The binder covers a mostly helical surface, with some adjoining loops, on a Bacteroidota protein containing a methylated-DNA-[protein]-cysteine S-methyltransferase DNA binding domain. It is a nanobody of 124 residues, whose framework carries three variable loops, CDR1, CDR2 and CDR3.

Target sequence: MIPRNPTEAQRNFFQEVHEVVRLVPAGRVTTYGAIAHYLGARHGARMVGWAMMAAHTADGYVPAHRVINRNGQLTGRLHFATPTAMQEALEAEGVRVIEDEVQEFKRLFWDPTAELE

Starting nanobody: QVQLQESGGGLVQPGGSLRLSCAASGFTVSDYAMSWVRQAPEKGLEWVSTIFPGDMFSYYKDSVKGRFTVSRDNAKNTLYLQMNSLKPEDAAQYYCAREDFSETGGPKPGSVLRGQGTQVTVSS

Backbone model:
Amino acid sequence: MIPRNPTEAQRNFFQEVHEVVRLVPAGRVTTYGAIAHYLGARHGARMVGWAMMAAHTADGYVPAHRVINRNGQLTGRLHFATPTAMQEALEAEGVRVIEDEVQEFKRLFWDPTAELE
Amino acid sequence: QVQLQESGGGLVQPGGSLRLSCAASGFTVSDYAMSWVRQAPEKGLEWVSTIFPGDMFSYYKDSVKGRFTVSRDNAKNTLYLQMNSLKPEDAAQYYCAREDFSETGGPKPGSVLRGQGTQVTVSS
């Protein structure tokens, strides 16, 4: 099988995910599931995770460090330049992280469905 | 037992080619997003490319796009990285990695499954 670039539909979904993430304010966090729900669940949260992996090579800035799992954990940190880069980016915005988990997650949670009506 | 074993590294001149292999056991390669990552001396891990499951599409770091091709052979349960037009900056230890993504999004907690790596050296 010969590998290829993403299909146009998958590329469009990745771009939609990246556009939502660009709207997450500094100092706030969102989740893969919240993004998937906002975009109408055409693709599941797993596809959002794949889109966030691609965010590191997207055209234009995508604040990928603001997207975490539903438990507040930085499970995507290994896709950043260093093992601590995701935590450092969040801490620079005033988000405390202890043992790869965002503190005060409920307070800091930014739900695009609620925020972008 | 789940394992990944990289091979195919070696010494090559600038402009040359190598094909890296990643033999997987204990799971089916085509069911997972699989990545190539690399690490040069005294540098962190750098993502190189990913091939996504159940689909033939792939994604590349800009600096290797057009020169590298990731692929898999499902009959051999093996992932490949074809590297052409190699540059000194490509010299690194190369690892394949299984991207364990949950249905609730994001990578699963815990260690990323990867092999011991294979060394690519590009000498002028």

Numbering is sequential along each chain and follows no antibody scheme. Target residues are always marked as such, and all others belong to the nanobody. Every structure here, like every gain, loss or tie, is computed rather than measured. Each variant is made from the incumbent, the best design so far, and compared with it.

How does histidine fare in place of Glu103, in CDR3?

Result: It comes out level in the prediction, and the starting design stays. Glutamate rests against target Arg46, whereas histidine only grazes target Ala45 and Arg46, so that packing seems to contribute little at this stage.

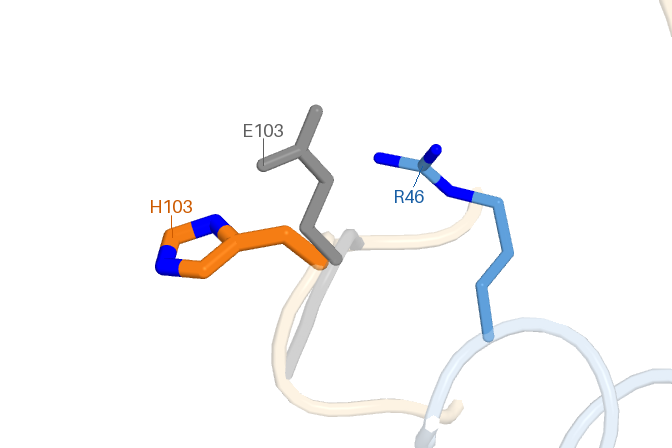
Histidine in place of Glu103 near target Arg46, with the old side chain gray, the new one orange and the target blue. Throughout, dashed lines are the polar contacts of just the one model drawn; the text follows the consensus of the predictions, so the two can differ.

What does aspartate do in place of Gly105, also in CDR3?

Result: This variant comes out ahead and becomes the incumbent. Glycine hardly reaches the target, but aspartate lies against target Asn69 and Arg70 and hydrogen-bonds to the latter's backbone. Pro107 also meets target Tyr32, while a few contacts elsewhere lapse. The new polar hold on a target loop probably explains the gain.

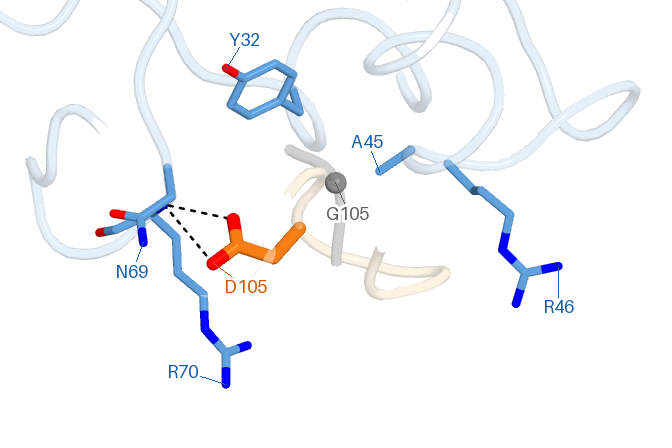
Aspartate in place of Gly105, with target Tyr32, Asn69 and Arg70.

What if asparagine stands in place of Asp105?

Result: The prediction is a tie, so aspartate stays. The neutral amide keeps the same packing and the bond to the backbone of target Arg70. Shape and hydrogen bonding may matter more here than charge, although contacts gained elsewhere cloud the comparison.

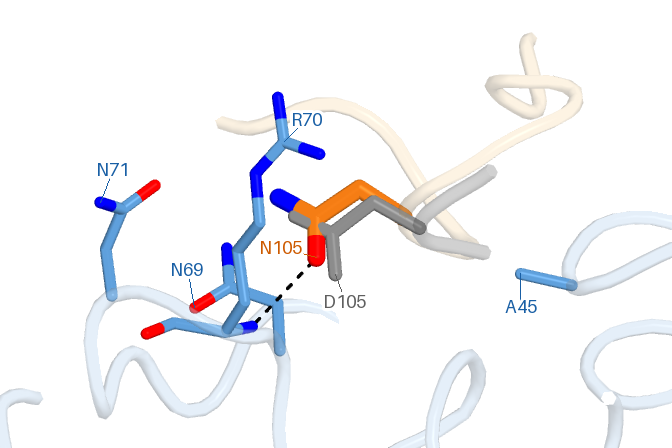
Asparagine in place of Asp105, beside target Asn69 and Arg70.

How does CDR3 take aspartate in place of Glu103 together with serine in place of Asp105?

Result: The pair comes out behind and is dropped. In the incumbent, Glu103 makes a salt bridge with target Arg46, and Asp105 holds target Asn69 and Arg70. Shorter side chains may reach these partners poorly, but the variant cannot be placed reliably, and neither swap can be singled out.

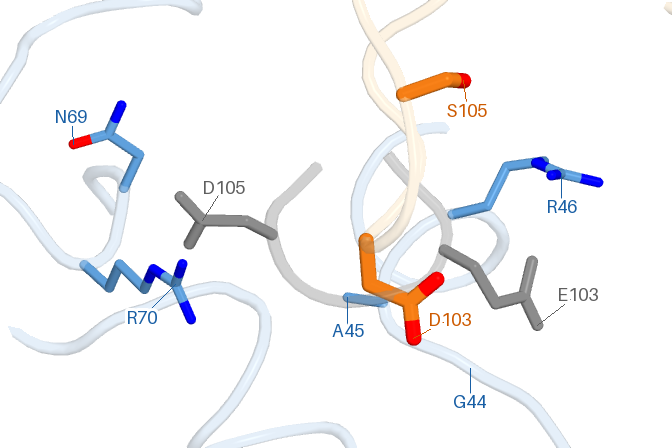
Aspartate in place of Glu103 and serine in place of Asp105, laid onto the earlier pose, with target Arg46, Asn69 and Arg70.

What about tyrosine in place of Phe52, in CDR2, with glutamine in place of Thr104, in CDR3?

Result: The variant draws level, and neither swap is kept. Tyrosine retains the contact with target Trp50, bonds to its backbone and also reaches target Phe14 and Met53. Glutamine, like threonine, only skims the target. Extra contacts alone evidently do not ensure a better prediction.

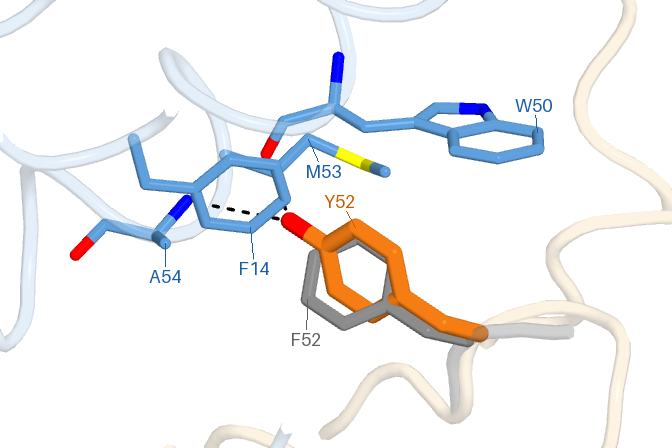
Tyrosine in place of Phe52, among target Phe14, Trp50 and Met53.

Does phenylalanine in place of Met56, in CDR2, change the prediction?

Result: It comes out about even, leaving the incumbent in place. Methionine has a backbone hydrogen bond to target Arg4, while phenylalanine finds no lasting partner. Glu99 gains packing against target His79, so the lost bond may be either dispensable or offset.

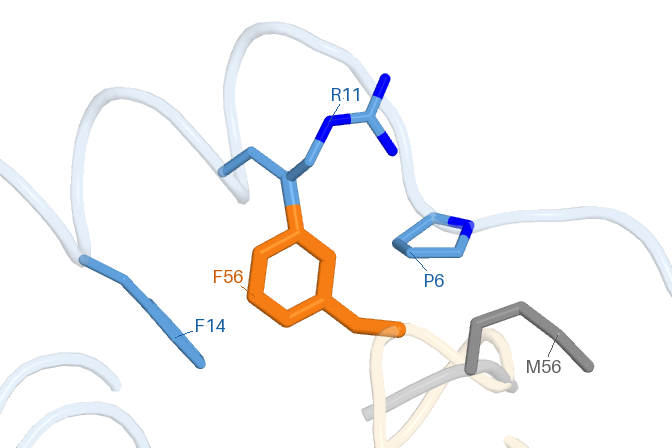
Phenylalanine in place of Met56, with the old binder laid onto the new pose near target Pro6, Arg11 and Phe14.

What follows from leucine in place of Phe52, in CDR2, and asparagine in place of Phe101, in CDR3?

Result: Together they come out ahead in the prediction, and both are carried forward. Leucine touches target Phe14 as well as target Trp50, a suitable hydrophobic setting. Asparagine gives up the ring's contacts with target Gly49, Trp50 and Met53 but hydrogen-bonds to target Arg46. The binder also shifts and gains contacts through Phe57, Tyr59 and Ser102, so the credit cannot be divided.

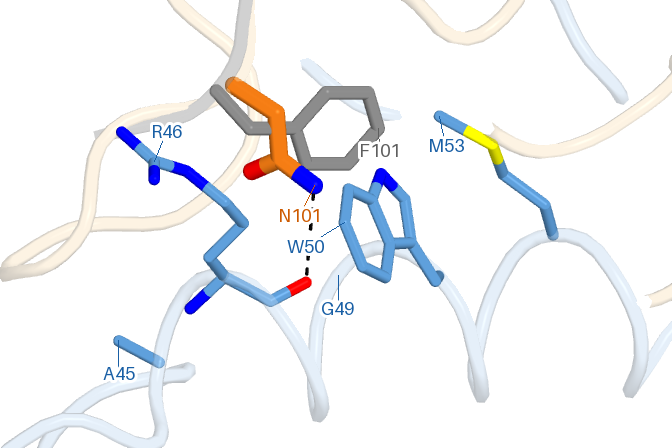
Asparagine in place of Phe101, with target Arg46, Gly49, Trp50 and Met53.

Where does a variant land with aspartate in place of Met56, in CDR2, and glycine in place of Asp105, in CDR3?

Result: It lands far behind and is discarded. In the incumbent, Met56 now lies against target Gln10 and Trp50, and Asp105 has added a salt bridge to target Arg70. The variant has no dependable pose, but putting a charge beside an aromatic ring and removing the hold on the loop could each be costly.

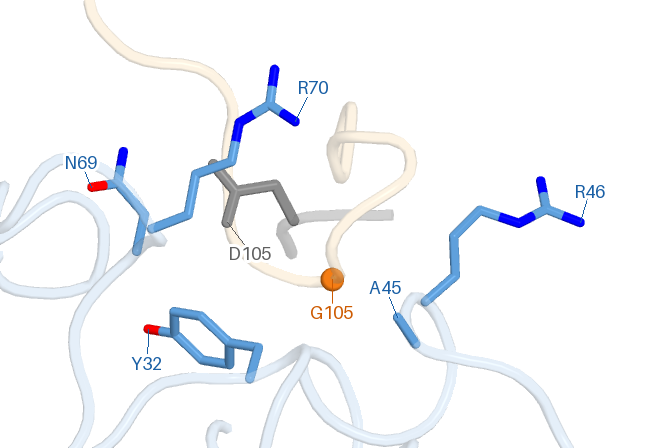
Glycine in place of Asp105, with target Asn69 and Arg70.

How do lysine in place of Tyr59, in CDR2, and proline in place of Gly106, in CDR3, perform?

Result: The prediction puts them far behind, and the incumbent stands. Tyrosine rests on target Ala54, and glycine brushes target Tyr32 and Ala45. Where their replacements sit is uncertain. Lost aromatic packing, or proline's restriction of the loop backbone, might be responsible.

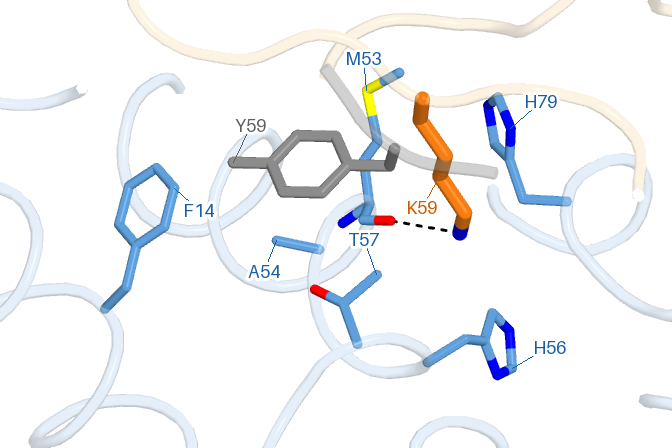
Lysine in place of Tyr59, near target Met53, Ala54 and Thr57.

What happens in CDR3 with phenylalanine in place of Asn101 and glycine in place of Glu103?

Result: The variant comes out level and is not adopted. The ring regains target Gly49, Trp50 and Met53. Glycine keeps the backbone bond to target Ala45 but forfeits the salt bridge to target Arg46. A gain and a loss may cancel, or both may be small.

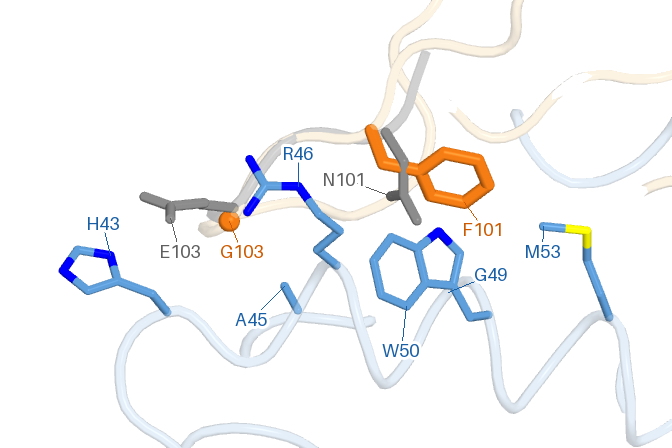
Phenylalanine in place of Asn101 and glycine in place of Glu103, with target Ala45, Arg46, Trp50 and Met53.

What is the effect of aspartate in place of Gly106, in CDR3?

Result: This swap comes out far behind, so glycine stays. Neither residue makes more than a glancing contact, but with aspartate the binder shifts. Phe57 leaves target Phe14, and Asn101 loses packing and a hydrogen bond with target Arg46. The loop probably needs glycine's small size or backbone freedom here.

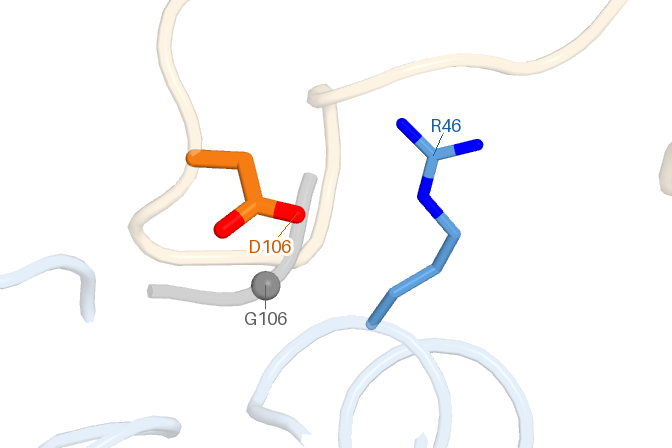
Aspartate in place of Gly106, with the old binder laid onto the new pose beside target Arg46.

And lysine in place of Ser102 with arginine in place of Asp105, both in CDR3?

Result: They fall far behind in the prediction and are set aside. The pose moves, and neither new residue settles against the target. Gone are the backbone bond from Ser102 to target Arg46 and the hold of Asp105 on target Arg70. Repulsion between the added positive charges and these arginines is a plausible cause.

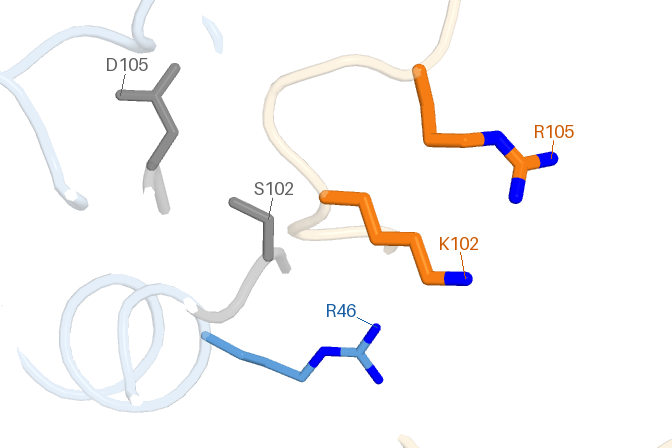
Lysine in place of Ser102 and arginine in place of Asp105, with the old binder laid onto the new pose near target Arg46.

How does CDR2 respond to phenylalanine in place of both Leu52 and Met56?

Result: The variant comes out behind, and the incumbent remains. Position 52 keeps target Trp50 but trades target Phe14 for target Met53, while position 56 loses target Gln10 and Trp50. Phenylalanine at 56 makes no difference in the earlier variant, so the cost may lie at 52 or in the packing that methionine has since acquired.

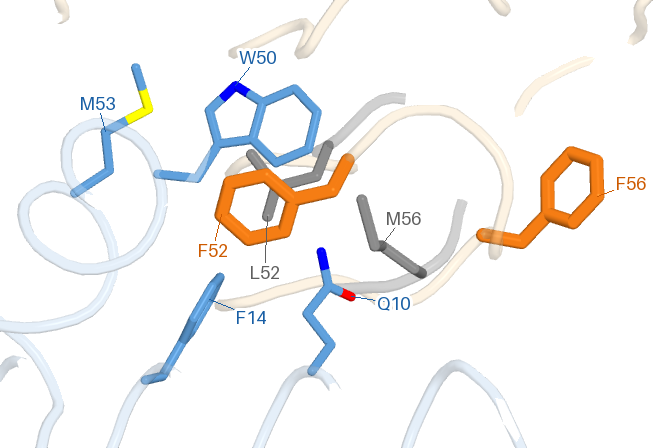
Phenylalanine in place of Leu52 and Met56, with target Gln10, Phe14, Trp50 and Met53.

What comes of valine in place of Ala33, in CDR1, with phenylalanine in place of Asn101, in CDR3?

Result: This pair comes out ahead and makes the new incumbent. Alanine scarcely reaches target Trp50, whereas valine sits against target Trp50 and Met53. Phenylalanine exchanges asparagine's hydrogen bonds for contact with those same residues and target Gly49. The two plausibly bury one hydrophobic patch together, though valine is not tested alone.

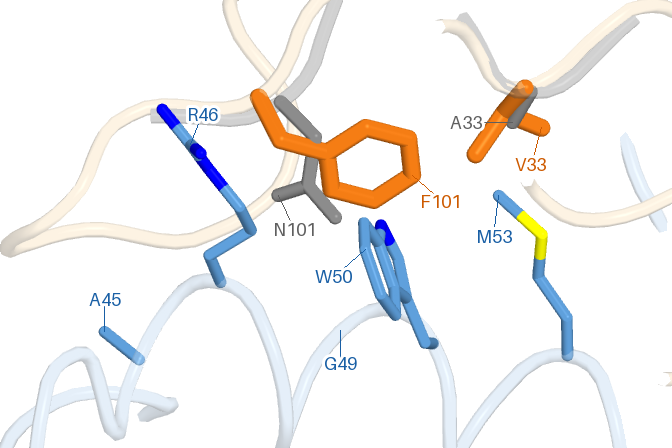
Valine in place of Ala33 and phenylalanine in place of Asn101, with target Arg46, Gly49, Trp50 and Met53.

How does proline do in place of Phe57, in CDR2?

Result: Proline comes out ahead in the prediction and is kept. Phenylalanine lies against target Thr7 and Phe14, while proline merely grazes target Arg11, and neighbouring Met56 moves from target Trp50 to target Phe14. These contacts do not readily explain the gain; proline may steady a useful loop shape.

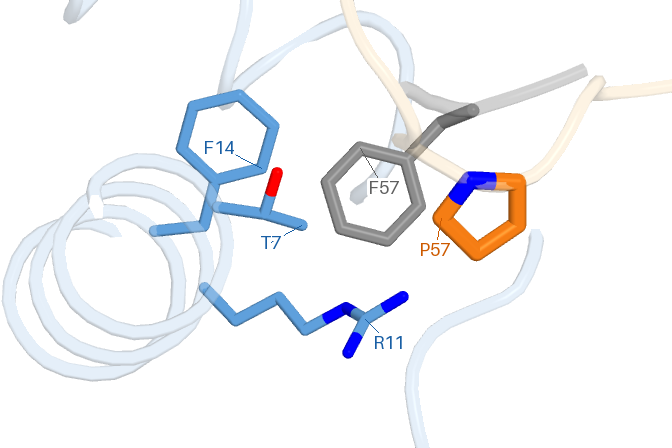
Proline in place of Phe57, near target Thr7, Arg11 and Phe14.

What if phenylalanine goes in place of both Leu52, in CDR2, and Glu103, in CDR3?

Result: The variant trails far behind, and neither swap is retained. Position 52 again trades target Phe14 for target Met53. The ring at 103 meets target Gly44 but cannot replace the salt bridge to target Arg46, and framework contacts with target Leu78 and His79 are lost. Either swap could contribute.

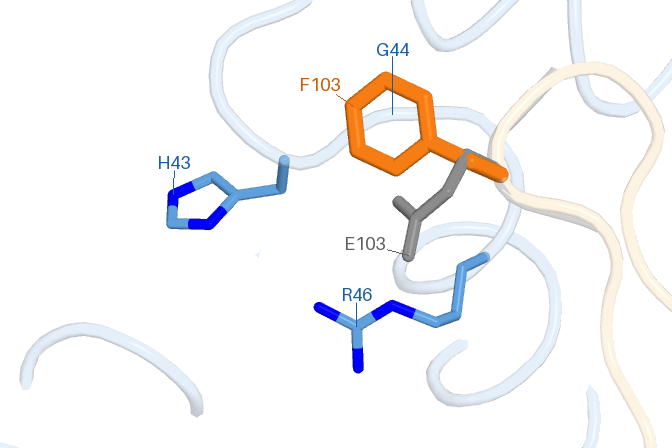
Phenylalanine in place of Glu103, with target His43, Gly44 and Arg46.

How does tyrosine compare in place of Ser102, in CDR3?

Result: It comes out behind, so serine stays. Serine bonds backbone to backbone with target Arg46, which tyrosine only brushes. Glu103 takes up such a bond but loses its packing on that arginine, suggesting that the bulky ring disturbs the loop's fit.

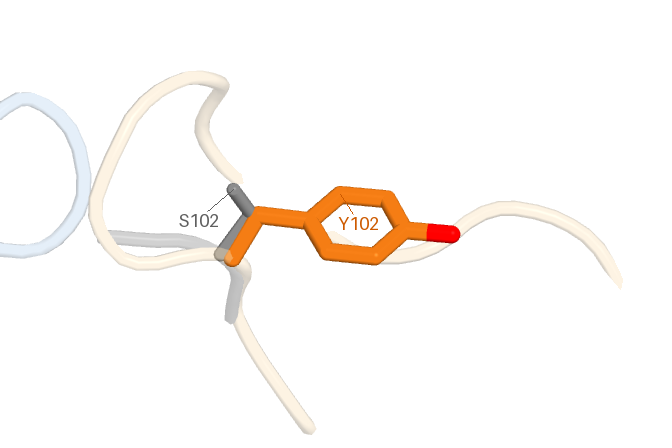
Tyrosine in place of Ser102, with no target residue near enough to be drawn.

What do tyrosine in place of Glu99 and aspartate in place of Glu103 do to CDR3?

Result: They come out behind in the prediction and are not kept. Tyrosine still touches target His79 but lacks glutamate's hydrogen bond to it. Aspartate preserves the salt bridge to target Arg46 without the packing. Val33 also loses target Met53, and framework Val37 and Trp47 lose target Leu78, so several losses may add up.

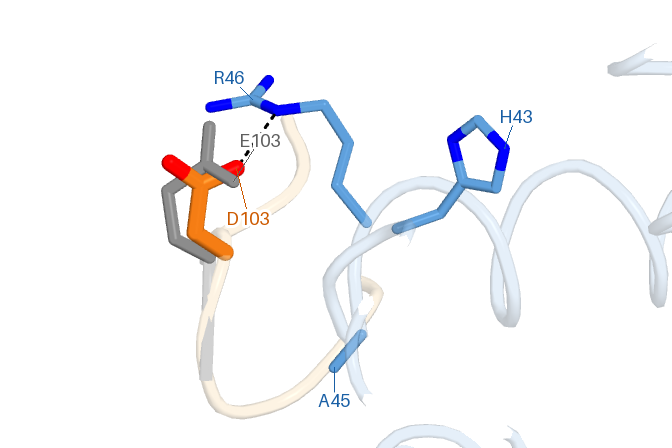
Aspartate in place of Glu103, with target His43, Ala45 and Arg46.

The best design overall is the incumbent carrying Val33, Leu52, Pro57 and Asp105, with Phe101 as at the start. It comes out far ahead of the starting nanobody in the prediction, and its interface is modelled with confidence.

Final sequence: QVQLQESGGGLVQPGGSLRLSCAASGFTVSDYVMSWVRQAPEKGLEWVSTILPGDMPSYYKDSVKGRFTVSRDNAKNTLYLQMNSLKPEDAAQYYCAREDFSETDGPKPGSVLRGQGTQVTVSS

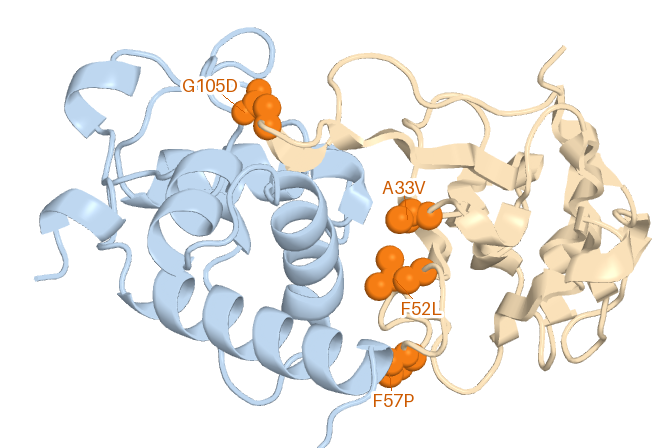
The whole final complex, with the target pale blue, the binder pale orange and the side chains that differ from the start as orange spheres.

Against this target, the predictions favor hydrophobic cover for target Phe14, Trp50 and Met53, supplied by aliphatic Val33, Leu52 and Met56 and the ring of Phe101, with proline at 57. Beside the target's arginines they favor a polar CDR3: small Ser102 and acidic Glu103 at target Arg46, aspartate or asparagine at 105 for target Asn69 and Arg70, and glycine at 106. At the edges, Glu99 and Trp47 hydrogen-bond to target His79, Tyr59 rests on target Ala54, and Pro107 and Pro109 lie on target Thr75.

The clearest things to avoid are aspartate at 106 and tyrosine at 102, each tested alone. On the less certain evidence of paired swaps, the predictions also disfavor positive charges at 102 and 105, cutting 105 back to serine or glycine, aspartate at 103, and returning Leu52 to phenylalanine.